# Minibinder substitutions against a GNAT family N-acetyltransferase

The target is a GNAT family N-acetyltransferase from Alphaproteobacteria.

Target sequence: MTTEYELQEAHPADYPAAIEMTNRAYRDIAGQAEWKVETLIQGTRIDESLLRDDLAASGARLLIWRDTAGAHIGHVRLDDNGDGSWYLAMLTVKPEIQDGGLGTKLLAAAEDFAVTHGARRMRLSVVHQRAELIAWYERRGYARTGETEPFPYGDDRFGRPARNDLFFEILEKELLRGC

Starting binder: SREEEVAEARRQLEAMREVAEGWVREARRGGPSKRVRRLAFNAYYQLIPLFGPYAPELGEEMEEVARLLEEVLRS

Predicted complex (target, then binder):
Amino acid sequence: MTTEYELQEAHPADYPAAIEMTNRAYRDIAGQAEWKVETLIQGTRIDESLLRDDLAASGARLLIWRDTAGAHIGHVRLDDNGDGSWYLAMLTVKPEIQDGGLGTKLLAAAEDFAVTHGARRMRLSVVHQRAELIAWYERRGYARTGETEPFPYGDDRFGRPARNDLFFEILEKELLRGC
Amino acid sequence: SREEEVAEARRQLEAMREVAEGWVREARRGGPSKRVRRLAFNAYYQLIPLFGPYAPELGEEMEEVARLLEEVLRS
Repeated sequence: MTTEYELQEAHPADYPAAIEMTNRAYRDIAGQAEWKVETLIQGTRIDESLLRDDLAASGARLLIWRDTAGAHIGHVRLDDNGDGSWYLAMLTVKPEIQDGGLGTKLLAAAEDFAVTHGARRMRLSVVHQRAELIAWYERRGYARTGETEPFPYGDDRFGRPARNDLFFEILEKELLRGC
Repeated sequence: SREEEVAEARRQLEAMREVAEGWVREARRGGPSKRVRRLAFNAYYQLIPLFGPYAPELGEEMEEVARLLEEVLRS
């Protein structure tokens, strides 16, 4: 029994906080703390209605990670692929908490949640440019599947040159191995 | 150079826009497939942010692609 942190399925009342935290983490990735933030962010950032519509249409779950005081310290989106594998996205830890182990703990909690619900494998996609993030997952037992998911630029009908730096690496981990 | 990076980023965004326009047409006809929805999700959350350093030159292009992806995700 853990007494430190708990994952709970999100209630709609949780969505504004998850969105705000995700958008703060998004700004760190983009390196754009104050650069035309309102205009571009409105056009590219998640909002509550977008999150609600995505979760409803996909059937995915948003799980909120809380400390013992009930504070929202992170979240993750999980989707059951229906073939024994689950898909992980939006793994987010509150950026102000600089504790390098929190991401690892959240990932482990998400994997445990998925196993409890029947998952045997976890899959995820990381854009190729985020090599440090890929390595971070690899250190946690994920392996490149050898699959990639290129953004499907008009396919090859026009002989358009492929740019290898805009694709997703597909990573996978077996969850019940070694239990 | 910065100028070469911006030119490449512009090409990538234009290609993304063309794909997203096709996905919007699919979404309007009955909703996107699960594969298209996941690709749109990943593009929205992982690809668009990579262009942030080029927003001074490419902000309008970034916004256009993002809006198309949002339409797919809301469908």

All structures and binding effects here are computed rather than measured, and they could be mistaken.

Candidate 1. M62→Q changes a helix 3 methionine that rests against target L40. Here is what the substitution is predicted to do: it leaves affinity about where it is. The glutamine finds no steady partner, which suggests that the L40 contact adds little. The starting binder remains the baseline.

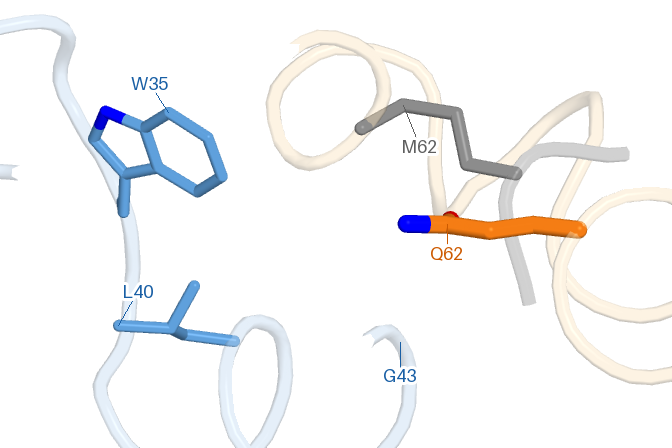
M62→Q near target W35, L40 and G43, with the old side chain in gray, the new one in orange and target residues in blue. Dashes in these pictures mark polar contacts in a single prediction; some don't hold up in repeat predictions, and the text doesn't count them.

Candidate 2. E8→K reverses a helix 1 charge with no steady target contact, and A43→E replaces a helix 2 alanine lying against target F151. Compared with the baseline, this binder shows a large predicted loss of affinity. It cannot be placed reliably on the target. Forcing a larger, charged group against an aromatic ring is a plausible cause, though K8 may contribute. Neither substitution is kept.

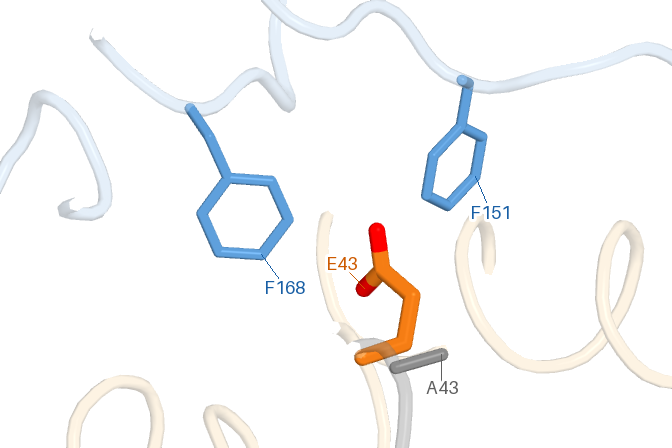
A43→E beside target F151 and F168.

Candidate 3. Q12→N shortens a helix 1 residue touching target L166, while E18→F and R67→P replace residues with no steady partner. The predicted affinity class is compromised. N12 touches target Q129 and L166, and F18 reaches target F158, but the binder shifts and its A15 and M16 leave target Y153. P67 makes no contact and may distort helix 3, since proline lacks the backbone NH that a helix uses for hydrogen bonding. The baseline stands.

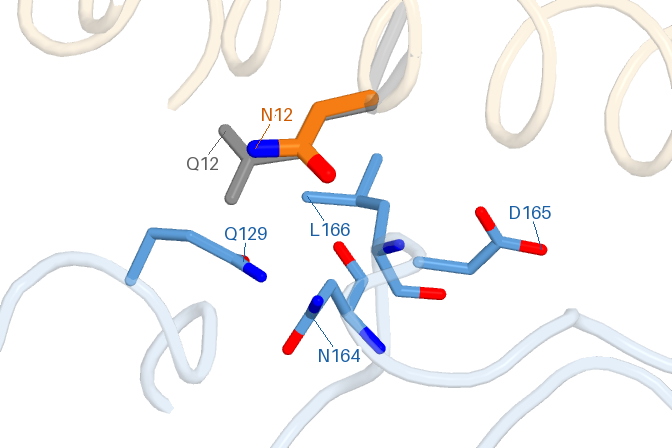
Q12→N among target Q129, N164, D165 and L166, with the old binder laid onto the new pose.

Candidate 4. L39→W enlarges a helix 2 leucine that meets target E149 and P152, and P56→E changes a helix 3 residue with no steady contact. If both are made, the binder is expected to bind about equally well. W39 retains only E149, and E56 gains no partner, so the larger ring appears to fit without adding useful packing. Neither is carried forward.

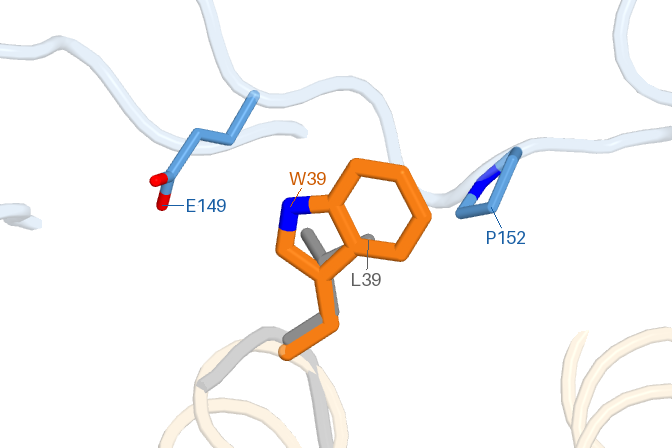
L39→W with target E149 and P152.

Candidate 5. R38→Q replaces a helix 2 arginine that forms a salt bridge with target D79, hydrogen-bonds to N81 and leans on Y87. L73→I alters a helix 3 contact with target L50. Taken together, they are predicted to bind the target more tightly than the baseline. Q38 hydrogen-bonds to both D79 and N81 and still meets Y87, while I73 adds target D54. Binder K34 now hydrogen-bonds to the backbone of target S58. The shorter, neutral amide may suit this polar patch, although its share of the gain cannot be separated from that of I73. This becomes the baseline.

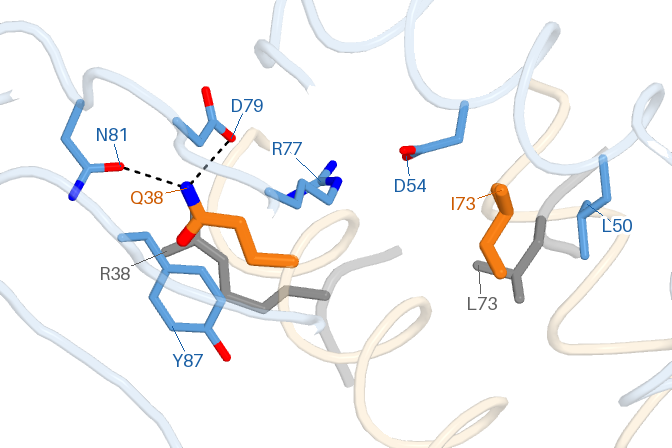
R38→Q and L73→I with target L50, D54, R77, D79, N81 and Y87.

Candidate 6. Q38→Y, F41→W and I73→F put larger aromatics at three contact positions. Q38 bonds to target D79 and N81, F41 sits among target D54, R77, A89 and M90, and I73 touches target L50 and D54. The mutant is predicted to bind far less avidly than the baseline. No dependable binding geometry emerges. Crowding is a likely reason, but no single ring can be blamed. All three are dropped.

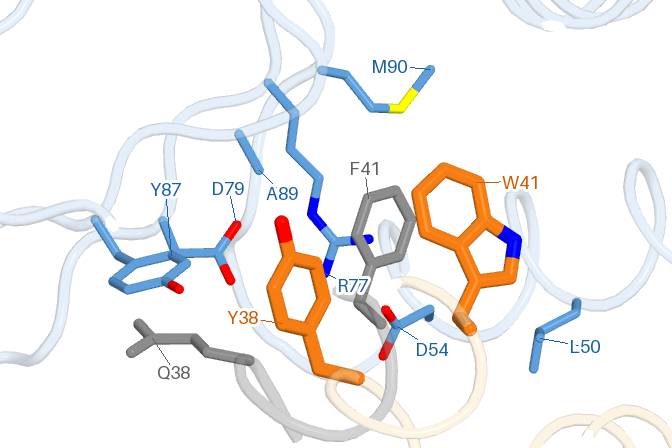
F41→W and Q38→Y among target D54, R77, D79, Y87, A89 and M90.

Candidate 7. Q38→L removes the amide that bonds to target D79 and N81. L47→N puts an amide in place of a helix 2 leucine nestled among target V127, F151, L166 and F168. Here is what the pair does in the prediction: it lowers affinity. The binder moves, L38 keeps only target Y87, and N47 keeps only V127 and F168. Each side chain seems mismatched, one nonpolar beside polar groups and the other polar in a hydrophobic patch. The baseline is unchanged.

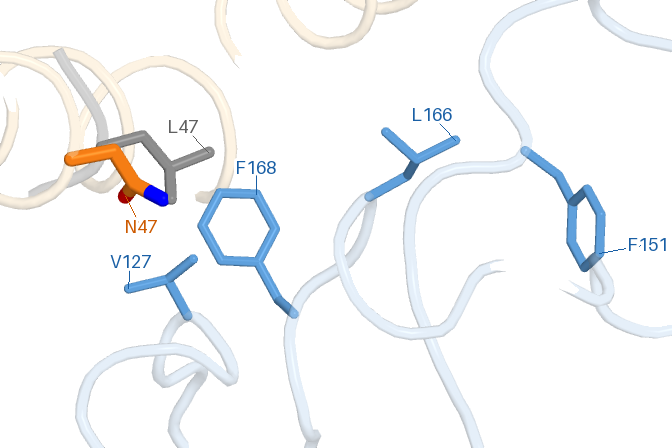
L47→N among target V127, F151, L166 and F168.

Candidate 8. R11→A trims a helix 1 residue with no steady contact. K34→L replaces a helix 2 lysine that bonds to the backbone of target S58, pairs with D79 and touches N81. Relative to the baseline, the binder shows a computed loss of affinity. L34 only grazes target S58, D80 and N81, and in the shifted complex binder L47 leaves target V127 and F168. Losing the lysine's polar links is the likelier cause, as A11 also contacts nothing. Neither is kept.

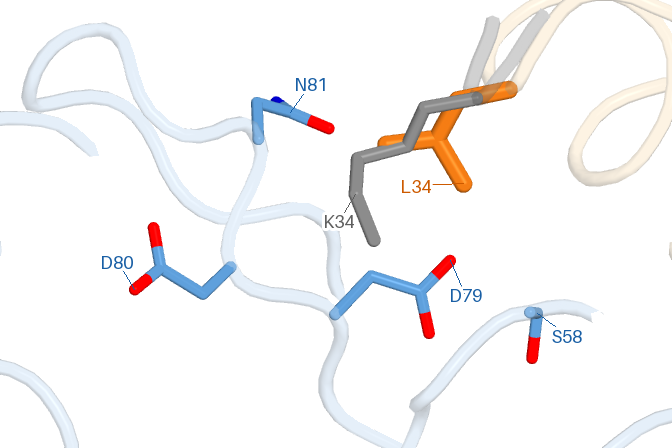
K34→L near target S58, D79, D80 and N81.

Candidate 9. R37→E, F41→L and Q46→A all fall in helix 2. R37 lies against target A57 and S58, F41 occupies the site around target R77 and M90, and Q46 bonds to the backbone of target S125 and touches F168. The predicted affinity class is severely compromised. The model finds no convincing placement. An added negative charge near target D54, a lost ring and a lost hydrogen bond could each contribute. The baseline stays.

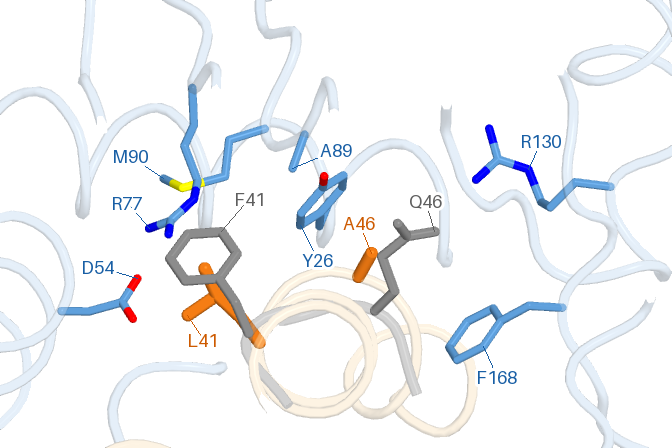
F41→L and Q46→A with target Y26, D54, R77, A89, M90 and F168.

Candidate 10. Q38→A removes the group bonding to target D79 and N81, L39→F enlarges a contact with target E149 and F168, and E70→V changes a helix 3 neighbor of target L50. With these substitutions, the binder is expected to bind worse. F39 spreads over target Y87, S125, E149 and I170, V70 keeps L50, and A38 retains only Y87. The binder shifts, and its N42 no longer hydrogen-bonds to target Y87. The extra packing apparently fails to repay the lost polar links, and the set is discarded.

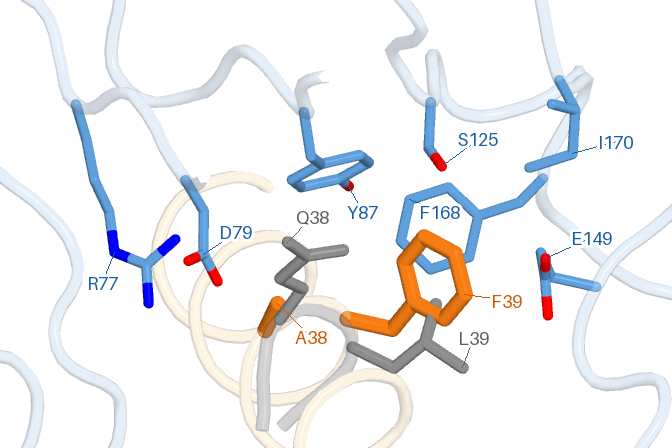
L39→F and Q38→A with target D79, Y87, S125, E149, F168 and I170.

Candidate 11. R11→E reverses a charge with no steady partner, and M62→I changes a residue that touches target I41 in this baseline. This variant may well bind about as tightly as the baseline, according to the prediction. E11 forms a salt bridge with target R163, while I62 loses contact. An exposed ion pair often gains little because water competes for both charges, which may apply here. Neither substitution is kept.

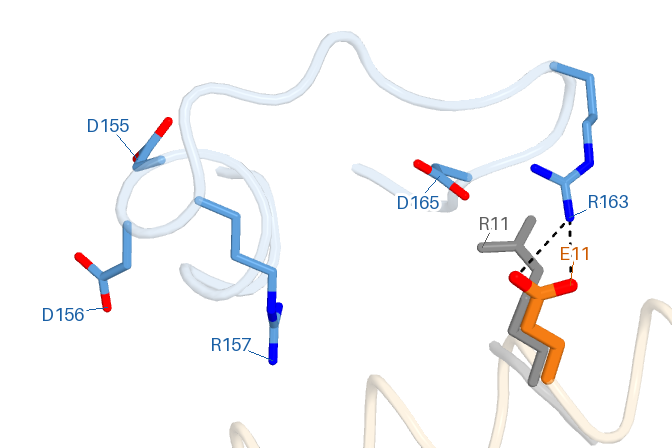
R11→E near target D155, D156, R157, R163 and D165.

Candidate 12. R11→Q neutralizes the same unpaired arginine. N42→H replaces a helix 2 asparagine that hydrogen-bonds to target Y87 and touches F168. The mutant is expected to bind about as avidly as the baseline. With the binder repositioned, H42 bonds to the backbone of target S125 and keeps F168, while Q11 has no partner. The new hydrogen bond may compensate for the one lost to Y87. The baseline remains.

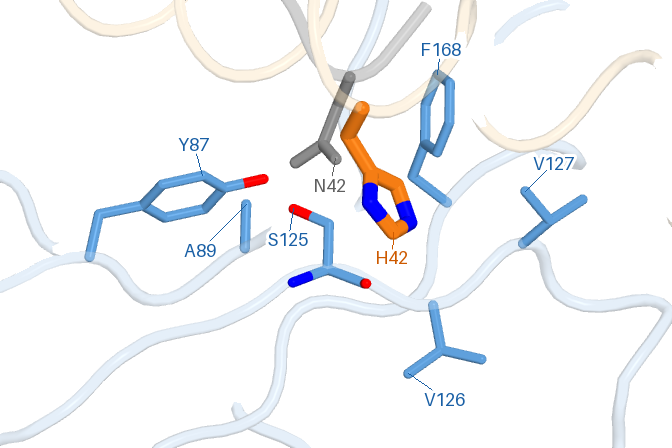
N42→H with target Y87, A89, S125, V127 and F168.

Candidate 13. N42→H is now made alone, again replacing the contact with target Y87 and F168. Here is its predicted effect: it lowers affinity. H42 touches target S125 and F168 but hydrogen-bonds to neither S125 nor Y87. Together with candidate 12, this suggests that position 42 benefits from a hydrogen-bond partner. The contacts do not explain why Q11 makes a difference. The histidine is not kept.

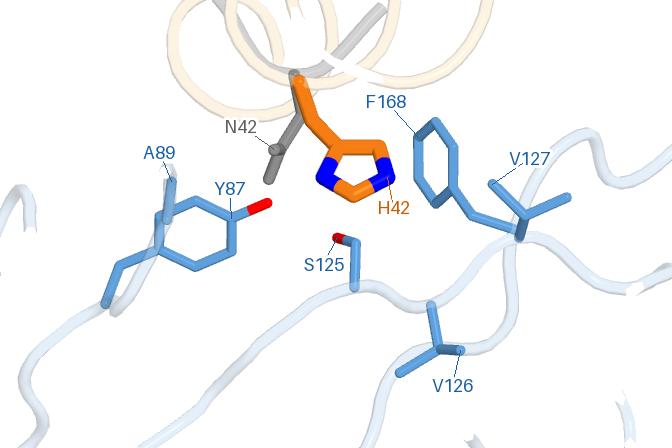
N42→H as a single substitution beside target Y87, S125, V126 and F168.

Candidate 14. R37→N shortens the residue lying on target A57 and S58, Q38→I removes the amide serving target D79 and N81, and L47→F enlarges the leucine among target V127, F151, L166 and F168. Against the baseline, this binder shows essentially no change in predicted affinity. In a shifted arrangement, N37 hydrogen-bonds to target D54 and R77, I38 meets Y87 and A89, and F47 meets V127 and F167. The new bonds at position 37 may offset those lost at 38. None is carried forward.

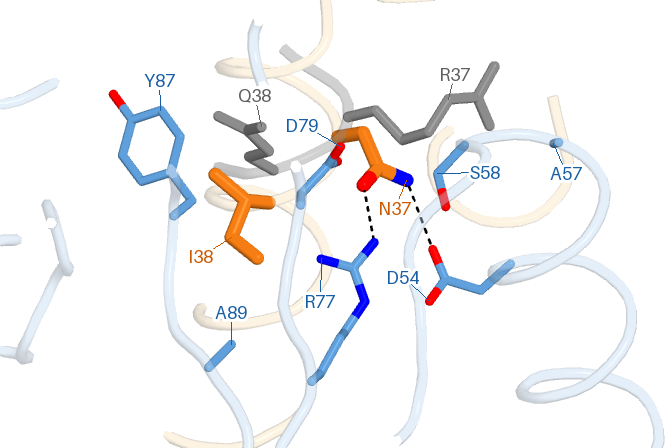
Q38→I and R37→N with target D54, A57, S58, R77, D79, Y87 and A89.

Candidate 15. R37→A, made alone, cuts the arginine resting on target A57 and S58 back to a methyl group. The predicted affinity class is heavily compromised. The complex has no reliable placement, a larger effect than those modest contacts explain. Since asparagine is tolerated in candidate 14 and glutamate accompanies a large loss in candidate 9, this position may need a hydrogen-bond donor or positive charge near target D54. R37 stays.

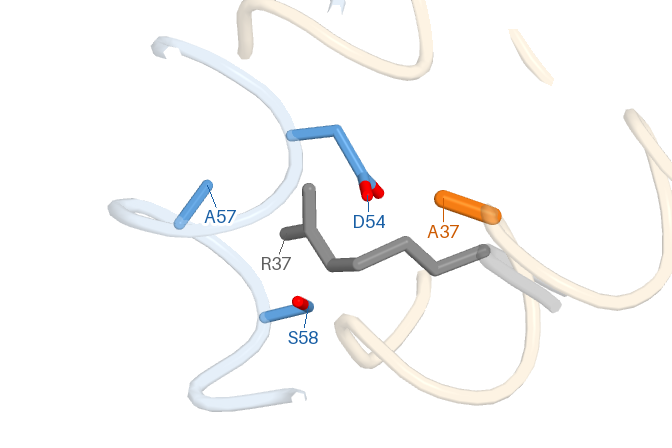
R37→A with target D54, A57 and S58.

Candidate 16. R2→A and G22→A change helix 1 residues with no steady target contact, and N42→E replaces the asparagine bonded to target Y87 and touching F168. If all three are made, the binder is predicted to bind better. E42 keeps both interactions and also packs against Y87, while neither alanine reaches the target. Glutamate may be a better acceptor for the tyrosine hydroxyl, and alanine in place of glycine may steady helix 1, so the credit remains unassigned. All three enter the baseline.

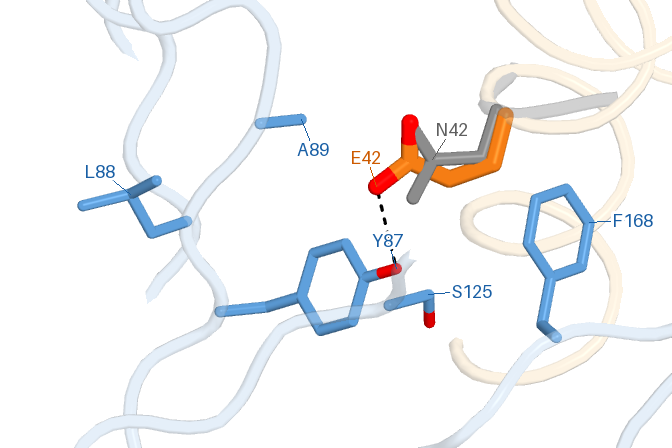
N42→E among target Y87, L88, A89, S125 and F168.

Candidate 17. E42→D shortens the acid bonded to target Y87. A43→P replaces an alanine that just brushes target F168, and G52→A changes a helix 2 glycine with no steady contact. As modelled, this variant may well bind less tightly than the baseline. The binder shifts, D42 trades target Y87 for the backbone of M90, P43 meets F168, and A52 meets target I41. Aspartate may be too short for the earlier geometry, and proline may bend the main binding helix. None is retained.

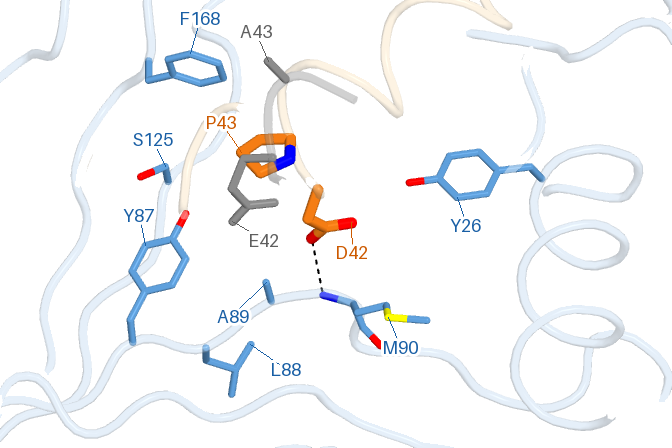
E42→D and A43→P with target Y26, Y87, A89, M90, S125 and F168.

Candidate 18. Y45→L replaces a helix 2 tyrosine that lies against target I46. The mutant is predicted to bind the target more avidly than the baseline. L45 packs against target M90 instead, and neighboring binder Q46 gains contact with target V127. The gain belongs to this single substitution, perhaps because the smaller aliphatic side chain lets helix 2 seat more closely. It is carried forward.

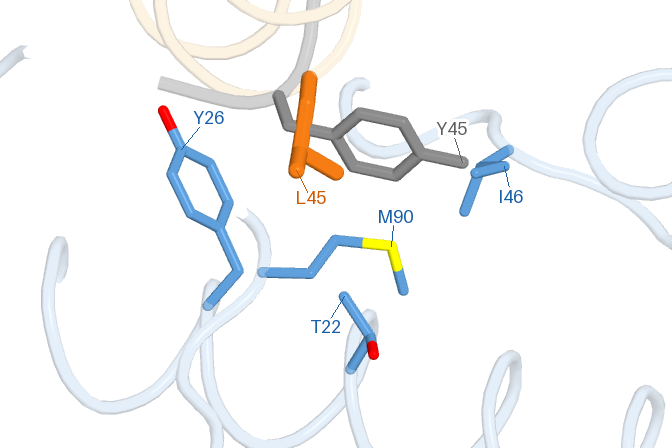
Y45→L with target T22, Y26, I46 and M90.

The best design overall is candidate 18, which carries R2→A, G22→A, R38→Q, N42→E, Y45→L and L73→I. Its interface is modelled with confidence, and it is predicted to bind far better than the starting binder.

Final binder: SAEEEVAEARRQLEAMREVAEAWVREARRGGPSKRVRQLAFEAYLQLIPLFGPYAPELGEEMEEVARLLEEVIRS

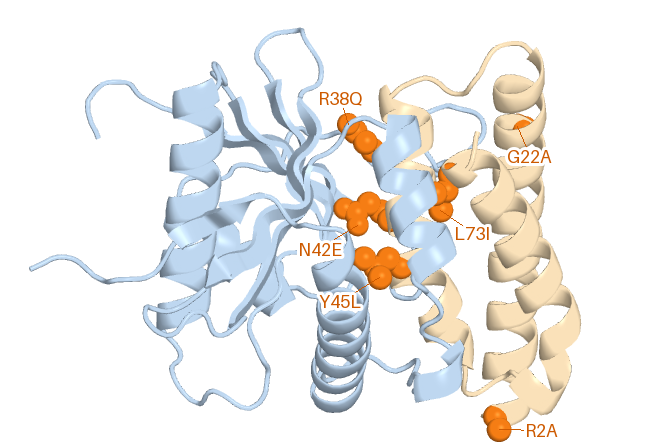
The whole final complex, with the target in pale blue, the binder in pale orange and side chains that differ from the start as orange spheres.

The predictions favor an interface carried by binder helix 2, beginning with polar side chains. Lysine at 34 and glutamine at 38 serve target S58, D79 and N81. Position 37 has the clearest single-substitution evidence: arginine is strongly preferred to alanine, and asparagine is tolerated alongside other changes. Position 42 favors a hydrogen-bonding side chain, with glutamate reaching target Y87 in the best design.

Further along, the predictions favor hydrophobic residues of moderate size: phenylalanine at 41 and leucine at 45 against target M90, and leucine at 47 against target V127 and F168, which binder Q46 also touches. Helix 3 adds I73 against target L50 and R74 paired with target D53, while helix 1 covers target P150, F151 and L166. Binder positions 11 and 62 appear permissive.

The predictions disfavor alanine at 37, histidine alone at 42, and losing the polar links at 34 or 38 without replacement. On weaker evidence from combined substitutions, they also disfavor prolines within helices, several enlarged aromatics at once, acids at 37 or 43, and a polar residue at 47.